# Fitting a nanobody to the helical face of a carrier domain

How does a protein grip a surface where small, nonpolar residues lie beside charged ones? Glycine and alanine leave shallow patches that a binder can cover, but covering a neighboring aspartate costs that group its water. Each side chain has to suit both the shape and the polarity beneath it.

Our target is a carrier domain-containing protein from Streptosporangiaceae, and our binder is a nanobody of 118 residues.

Target sequence: MATLDSATSVVRSAIAEVLSVPSDQVKPSASIADHQIDSLEWVEIAVIIEEKLGVQLEPSDFAGARTVADMAGILHAALATR

Starting nanobody: QVQLVQSGGGLVQAGGSLRLSCAASVRVSDLNFVGWYRQAPGKQRELVADITSSGFTFYADSGKGRFTISRDNAKNTVYLQMNRLKPEDTAVYYCHAVWYEPREEEAWGQGTQVTVSS

Folding the sequences together gives this model.
């Protein structure tokens, strides 16, 4: 049961948890680069997403993603094919 | 209230091409997602392709390599170019948009029939 809304919510909450900020500060249209996420934080975010959505992620899965919405779309498309 | 008006469907022979259009009543760049779903008789509606406000695109496996989603911001329109069409592409195609500001909402287009004959 994966929708764009649930994928977006999971991505936002994962980023918010790792960065210790309120999730409403993680806007879907905002640039991921603006959050200055380092490589360790990325690993932590990926683990949370994998646990919540039951997927396995590779770093290349998010290649080219610039916004939170981009990440959510990637996850939504991946879940739609399983 | 966002309205999505579709055009471009129809009957086409296998191997042919069609371009679907979806015109929005607002700037398409303000919609976080705009995309296309399809529903064949007796099946669930499924994702075909999606494009984000940043221009990043996603494709379901069924149309990958044959379908291209694109956006024309000046015309507030999203396009789905469908090439090398197959009978199994026959379905009603729906434009869909999602946005989060000022609050989370979605809109669907009216649907357009695509029929691919063998």
């Amino acid at each position: 049961m994966a929708t764009l809304d649930s994928a977006t919510s999971v991505v936002r909450s994962a980023i918010a948890e790792v960065l210790s900020v309120p999730s409403d500060q993680v806007k879907p249209s905002a640039s991921i680069a603006d959050h200055q996420i380092d490589s360790l934080e990325w690993v932590e975010i990926a683990v949370i997403i994998e646990e919540k959505l039951g997927v396995q992620l590779e770093p290349s899965d998010f290649a080219g993603a610039r916004t939170v919405a981009d990440m959510a779309g990637i996850l939504h498309a991946a879940l739609a094919t399983r | 209230q966002v309205q999505l008006v579709q055009s471009g469907g129809g009957l086409v022979q296998a191997g042919g091409s069609l371009r679907l259009s979806c015109a929005a009543s607002v700037r398409v760049s303000d919609l976080n997602f705009v995309g296309w779903y399809r529903q064949a008789p007796g099946k669930q509606r499924e994702l075909v392709a999606d494009i984000t406000s940043s221009g990043f695109t996603f494709y379901a496996d069924s149309g990958k390599g044959r379908f291209t989603i694109s956006r024309d911001n000046a015309k507030n329109t999203v396009y789905l170019q469908m090439n090398r069409l197959k009978p199994e592409d026959t379905a009603v195609y729906y434009c869909h948009a999602v946005w989060y500001e000022p609050r989370e909402e979605e809109a669907w287009g009216q649907g357009t029939q695509v029929t691919v004959s063998s």

Numbering runs sequentially along each chain, without an antibody scheme. Every structure and binding outcome here is predicted, and none is measured.

At the start, the nanobody's CDR1, CDR2 and framework lie along the target helix that includes Asp70, Gly73 and Ile74, while CDR3 reaches toward the target's Asp5, Thr8 and Pro28. Each variant is built from, and compared with, the best design so far, which we call the working design.

## 1. Position 104

Is E104F bad news for binding?

Result: Yes, predicted binding suffers badly. The binder's Glu104, in CDR3, rests against the target's Asp5, so removing its charge might seem helpful. Yet the variant has no reliable docked structure, a loss the original contacts do not explain.

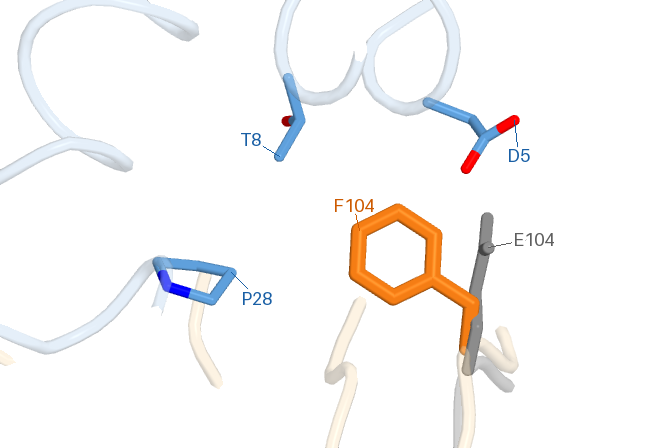
E104F laid onto the earlier pose near target Asp5, Thr8 and Pro28, with the old side chain gray, the new one orange and target residues blue. The close-ups each come from a single predicted structure, whose polar contacts are dashed; some don't hold up in repeat predictions, and the text doesn't count them.

## 2. Positions 54 and 100

What happens to binding with S54R and Y100W?

Result: It likely falls sharply, and no convincing complex emerges. The binder's Ser54, in CDR2, hydrogen-bonds to target Asp70 and, through backbone, to Arg66. Its Tyr100, in CDR3, hydrogen-bonds to target Thr8 and leans on Pro28. Both mutations replace a hydroxyl-bearing side chain with something bulkier, so either could be responsible.

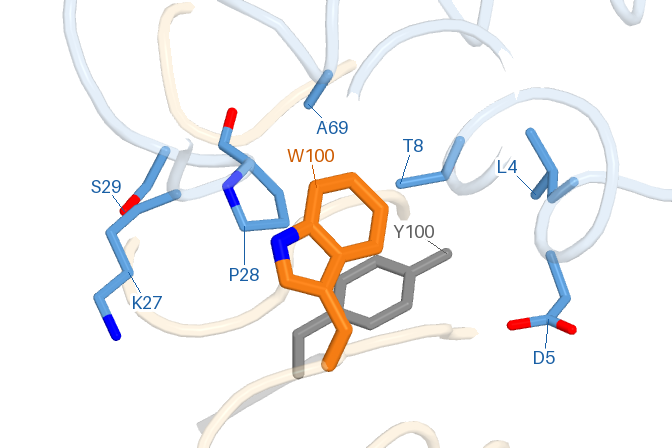
Y100W laid onto the earlier pose, near target Thr8, Lys27 and Pro28.

## 3. Positions 32 and 56

Do N32D and F56L make the nanobody bind better?

Result: Yes, predicted binding goes up. In CDR2, Leu56 keeps phenylalanine's contacts with target Gly64, Asp70 and Ile74 but lets go of Ala65, while the binder's Phe58 now reaches target Ala77. In CDR1, Asp32 only grazes target Ser29, where asparagine also brushed Pro28 and Ala69. A smaller hydrophobe may let CDR2 settle better, though the credit cannot be divided. Both mutations enter the working design.

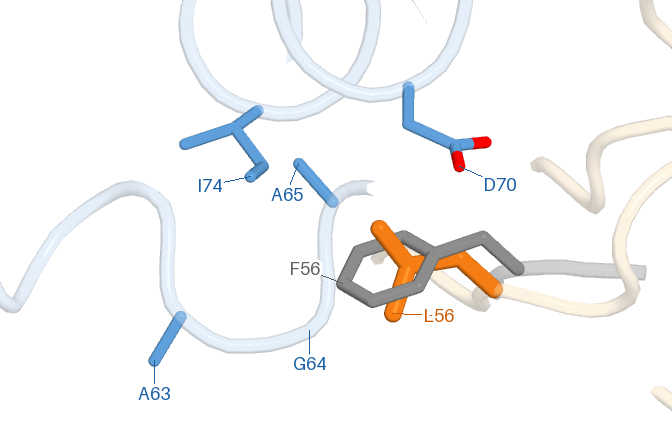
F56L beside target Gly64, Ala65, Asp70 and Ile74.

## 4. Positions 56 and 100

Would L56N with Y100E be a gain or a loss?

Result: A large predicted loss, with the docking left uncertain. Asparagine puts a polar amide where the binder's Leu56 covered target Ile74, and glutamate removes the ring that lay against target Thr8 and Pro28. Either change plausibly costs nonpolar contact.

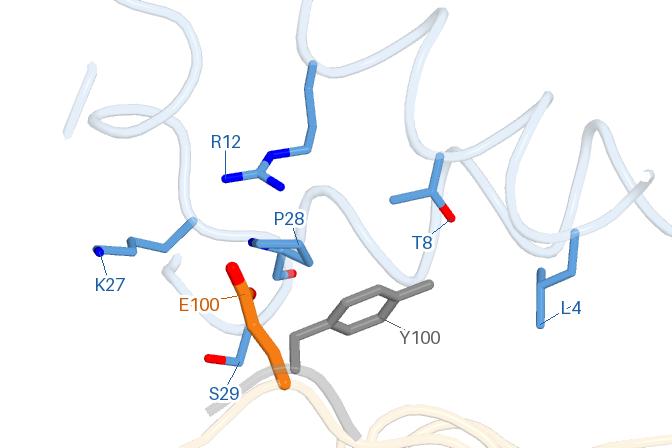
Y100E laid onto the earlier pose, near target Thr8, Arg12 and Pro28.

## 5. Positions 52 and 100

Are T52S and Y100K bad news for binding?

Result: Yes, modelled binding suffers greatly, and no pose is trustworthy. The binder's Thr52, in CDR2, touches and hydrogen-bonds to target Asp70; serine keeps the hydroxyl but loses a methyl group. Flexible lysine may also be a poor substitute for the Tyr100 ring. We cannot separate the two effects.

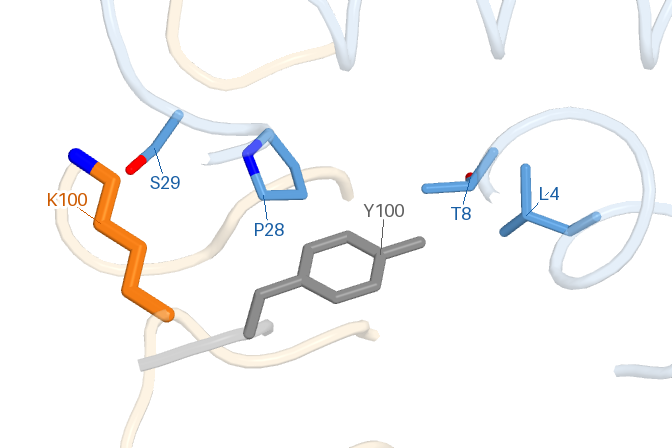
Y100K laid onto the earlier pose, near target Leu4, Thr8 and Pro28.

## 6. Positions 32 and 54

What happens to binding in the D32R, S54G variant?

Result: It likely drops steeply, with no dependable complex. Glycine removes the hydroxyl that the binder's Ser54 offers to target Asp70, while arginine adds bulk and reverses the charge near target Ser29. The missing hydrogen bond is a reasonable suspect, but it is not tested alone.

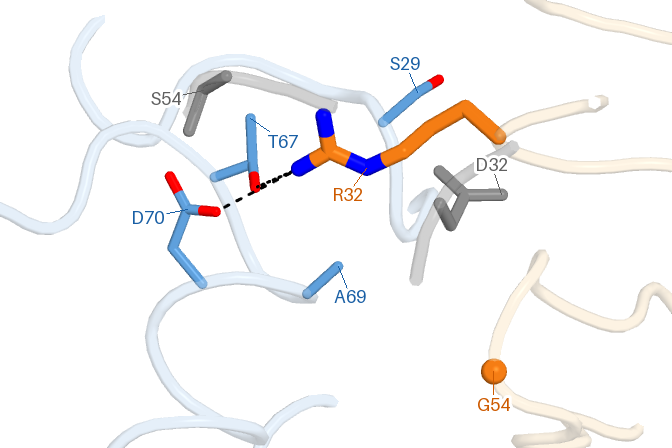
D32R and S54G near target Ser29, Thr67, Ala69 and Asp70.

## 7. Position 104

Does E104F improve binding now that the nanobody carries Asp32 and Leu56?

Result: No, predicted binding stays about the same. Phe104 rests on target Asp5 without charge repulsion, and the binder's Tyr100 gains a hydrogen bond to that aspartate. However, binder Phe33 loses target Gly73, and binder Val98 loses target Leu4, so the changes may cancel. The mutation is not kept, but notice how differently it behaves than in variant 1.

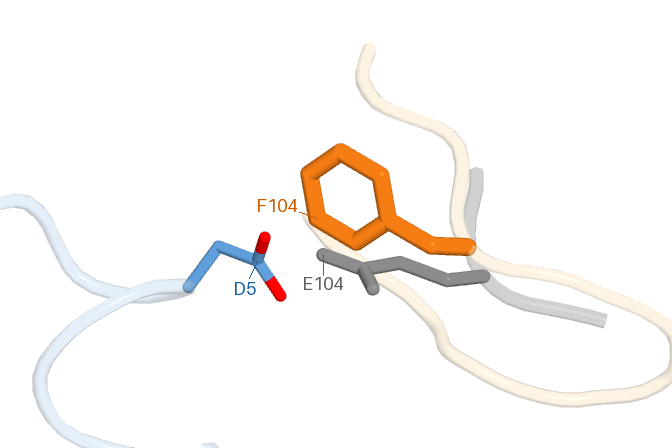
E104F beside target Asp5.

## 8. Position 56

Would L56E be a gain or a loss?

Result: A heavy predicted loss, leaving no credible pose. The binder's Leu56 touches target Gly64, Asp70 and Ile74. Glutamate would bring a negative charge beside the aspartate and onto a nonpolar patch, probably paying for both repulsion and lost water.

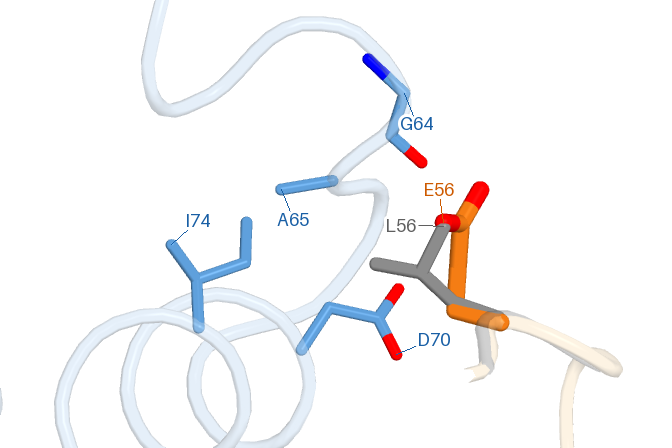
L56E laid onto the earlier pose, near target Gly64, Asp70 and Ile74.

## 9. Positions 52 and 96

Is the pair T52Y and H96M bad news?

Result: Yes, computed binding falls a long way, and the docking is unresolved. Tyrosine probably cannot place its hydroxyl where the binder's short Thr52 meets target Asp70. His96, in CDR3, has no consistent target contact, but replacing it could disturb the loop.

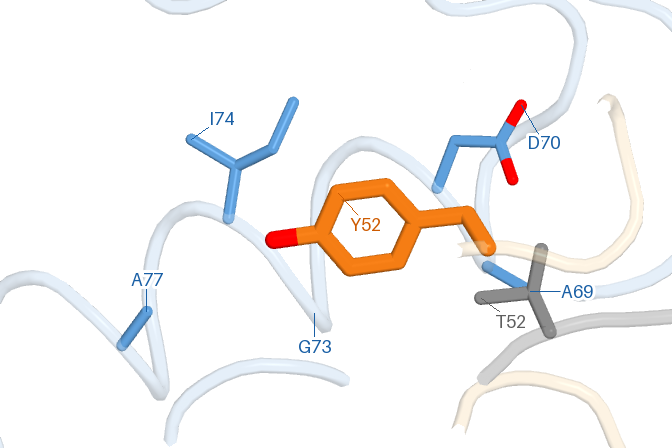
T52Y near target Asp70, Gly73 and Ile74.

## 10. Positions 32 and 58

What happens to binding with D32N and F58Y?

Result: It likely goes far down, with no clear binding mode. The binder's Phe58, in CDR2, lies across target Asp70, Gly73, Ile74 and Ala77, where an added hydroxyl may not fit. Asn32 was tolerated in the starting nanobody, which points toward the tyrosine without proving the case.

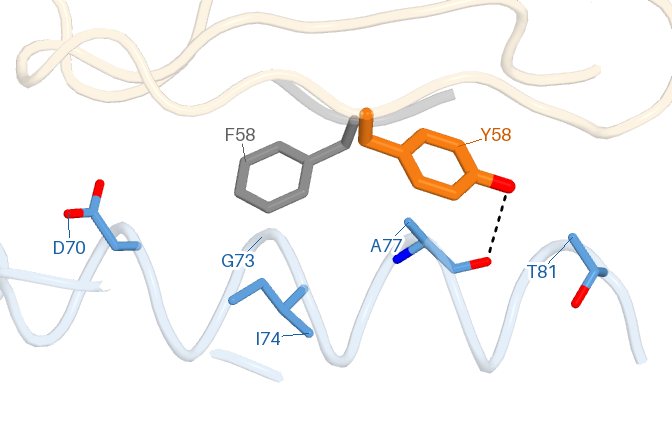
F58Y over target Asp70, Gly73, Ile74 and Ala77.

## 11. Positions 34 and 104

Do V34I and E104F together make the nanobody bind better?

Result: Yes, predicted binding rises. Phe104 again replaces the like-charge encounter with target Asp5, and the binder's Tyr100 again hydrogen-bonds to that residue. Binder Phe33 slips off target Gly73, and binder Thr52 loses some close contact with Asp70.

Neither valine nor isoleucine at CDR1 position 34 steadily touches the target. Yet V34I is all that separates this variant from variant 7, so it appears to help indirectly, perhaps by adjusting the nanobody's core. Both mutations join the working design.

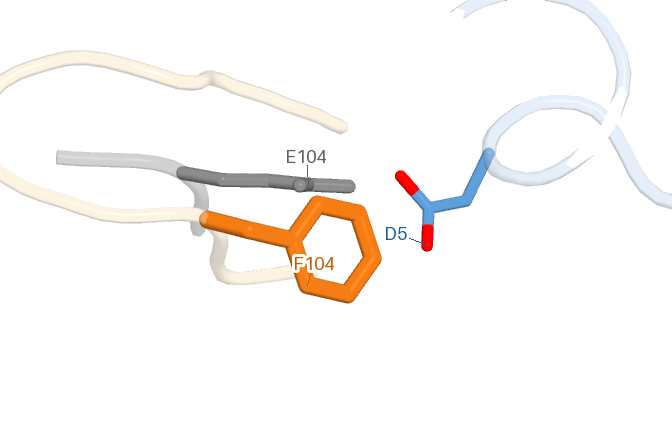
E104F against target Asp5.

## 12. Positions 58 and 59

Would F58Y with Y59F be a gain or a loss?

Result: A large predicted loss, without a reliable complex. In CDR2, Tyr59 only skims target Ala77, whereas Phe58 covers target Asp70, Gly73 and Ile74. Tyrosine at 58 now recurs in a second poor variant, strengthening the suspicion against it, though Phe59 may contribute.

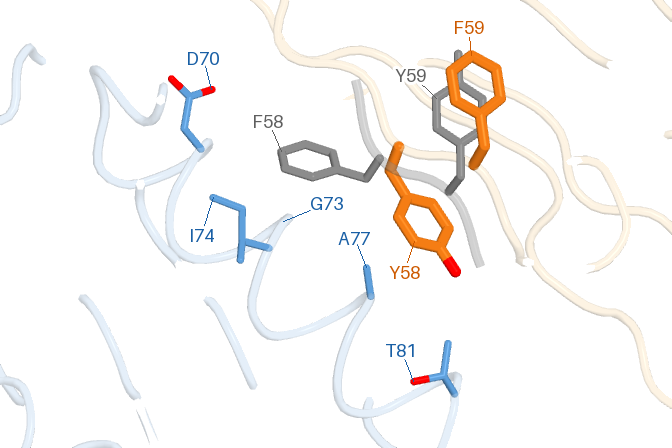
F58Y and Y59F along target Gly73, Ile74, Ala77 and Thr81.

## 13. Positions 33 and 100

Are F33V and Y100D bad news for binding?

Result: Yes, predicted binding suffers severely, and the pose becomes uncertain. Valine may be too short to bridge target Leu4 and Ala69 as the binder's Phe33 does in CDR1. Aspartate at 100 puts a like charge where tyrosine hydrogen-bonded to target Asp5 and Thr8. Either could be costly.

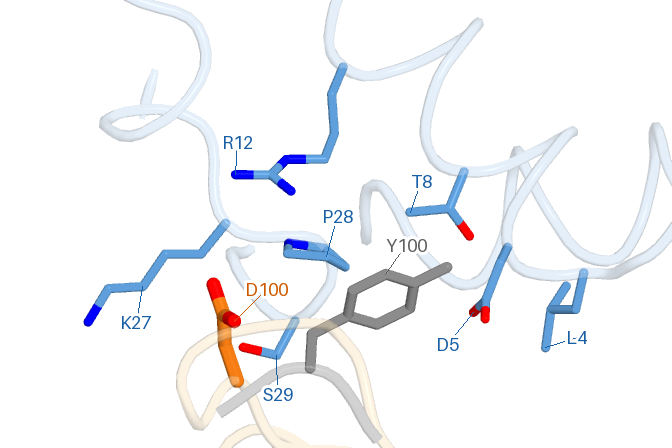
Y100D near target Asp5, Thr8 and Pro28.

## 14. Position 104

What happens to binding in the F104A variant?

Result: It likely goes down. Ala104 hardly reaches target Asp5, and the binder's Tyr100 loses its hydrogen bond there, although binder Phe33 regains target Gly73. Alanine is also uncharged, so the phenyl ring seems to offer more than neutrality, perhaps helping to position Tyr100. Phe104 stays.

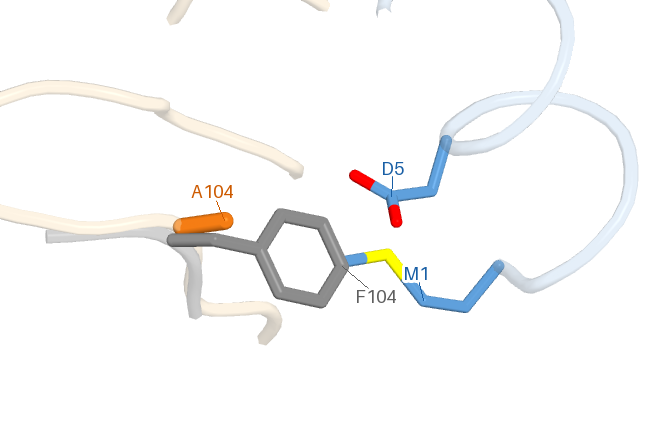
F104A near target Met1 and Asp5.

## 15. Position 33

Does F33I make the nanobody bind better?

Result: No, it is predicted to bind far worse, with no settled pose. Isoleucine is hydrophobic too, so hydrophobicity is apparently not enough. The binder's Phe33 probably needs its reach and flat face to span target Leu4 and Ala69.

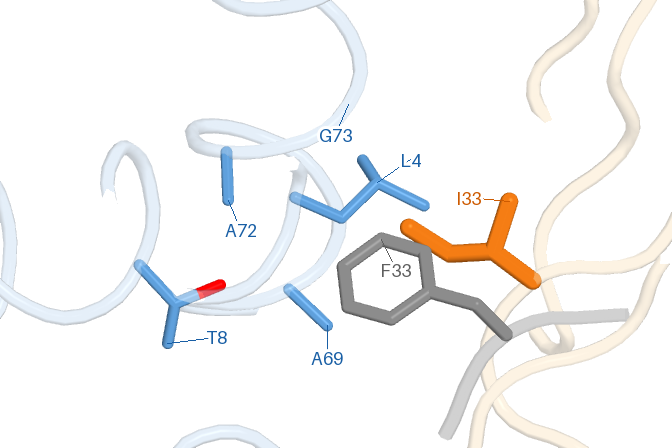
F33I near target Leu4, Ala69 and Gly73.

## 16. Positions 32 and 53

Would D32K with S53G be a gain or a loss?

Result: A steep predicted loss, with no convincing docking. The binder's Asp32 and its CDR2 residue Ser53 make only glancing contacts around target Ser29, and these explain little. Charge reversal or a looser CDR2 could be at fault.

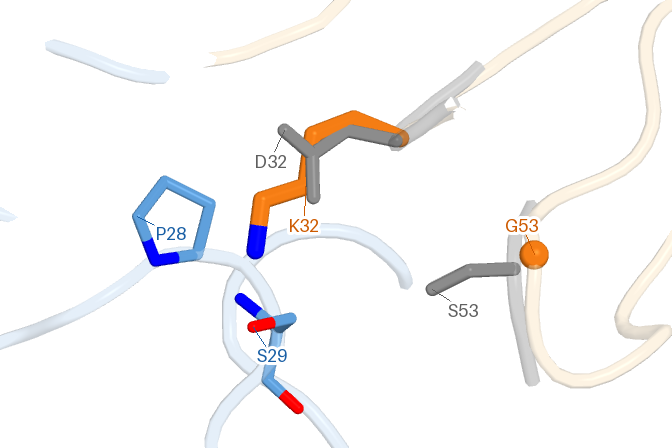
D32K and S53G laid onto the earlier pose, near target Pro28 and Ser29.

## 17. Position 58

Is F58L bad news for binding?

Result: No, it is good news: predicted binding rises greatly. Leu58 keeps phenylalanine's contacts with target Gly73 and Ile74 but withdraws from Asp70, and the binder's framework Asp61 gains a hydrogen bond to target Thr81. The smaller side chain may relieve crowding at the aspartate and let the framework settle against the helix, which also fits the poor showing of the larger tyrosine. The mutation is kept.

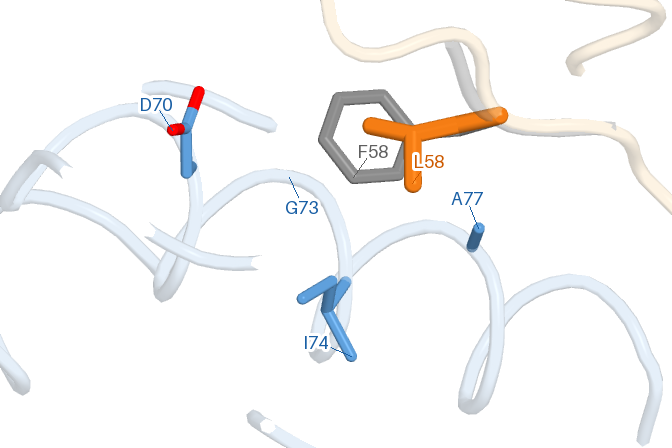
F58L over target Asp70, Gly73, Ile74 and Ala77.

## What this target wants from a binder

The best design is variant 17, carrying N32D, V34I, F56L, F58L and E104F. It is predicted to bind far better than the starting nanobody, with a confidently modelled interface.

Final nanobody: QVQLVQSGGGLVQAGGSLRLSCAASVRVSDLDFIGWYRQAPGKQRELVADITSSGLTLYADSGKGRFTISRDNAKNTVYLQMNRLKPEDTAVYYCHAVWYEPRFEEAWGQGTQVTVSS

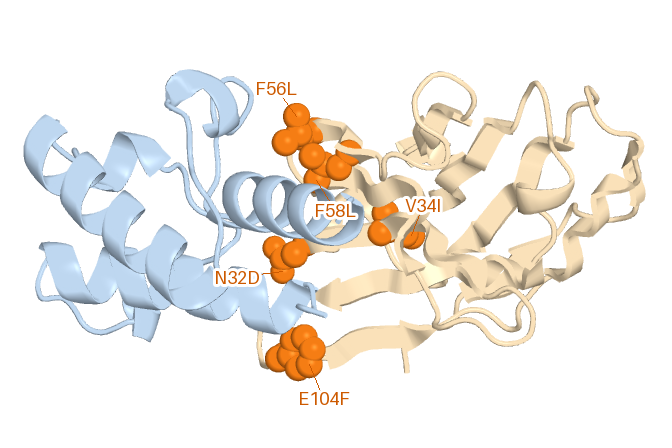
The whole final complex, with the target pale blue, the binder pale orange and side chains that differ from the start as orange spheres.

Along the target's Gly73 and Ile74, the predictions favor medium-sized hydrophobes: leucine at binder positions 56 and 58, with the clearest evidence at 58. Beside them, short hydroxyl side chains, Thr52 and Ser54, hydrogen-bond to target Asp70. Between target Leu4 and Ala69, the preference is for an aromatic ring, the binder's Phe33.

Around target Asp5, Thr8 and Pro28, the models favor Tyr100 accompanied by Phe104, whose benefit appears with Ile34 present. The case for binder Thr52, Ser54 and Tyr100 rests on their contacts and on paired mutations, since none is changed alone.

Other modelled contacts extend the interface, though no variant tests them. Framework Tyr37 and Leu47 meet target His76, and framework Asp61 hydrogen-bonds to target Thr81. In CDR3, Val98 touches target Leu4, and Glu101 forms a salt bridge with target Lys27.

On the binder, the predictions argue against a negative charge at 56 and against trading the rings at 33 or 104 for smaller aliphatic groups. More tentatively, they disfavor tyrosine at 58, a positive charge at 32, and replacing the residues at 52, 54 or 100.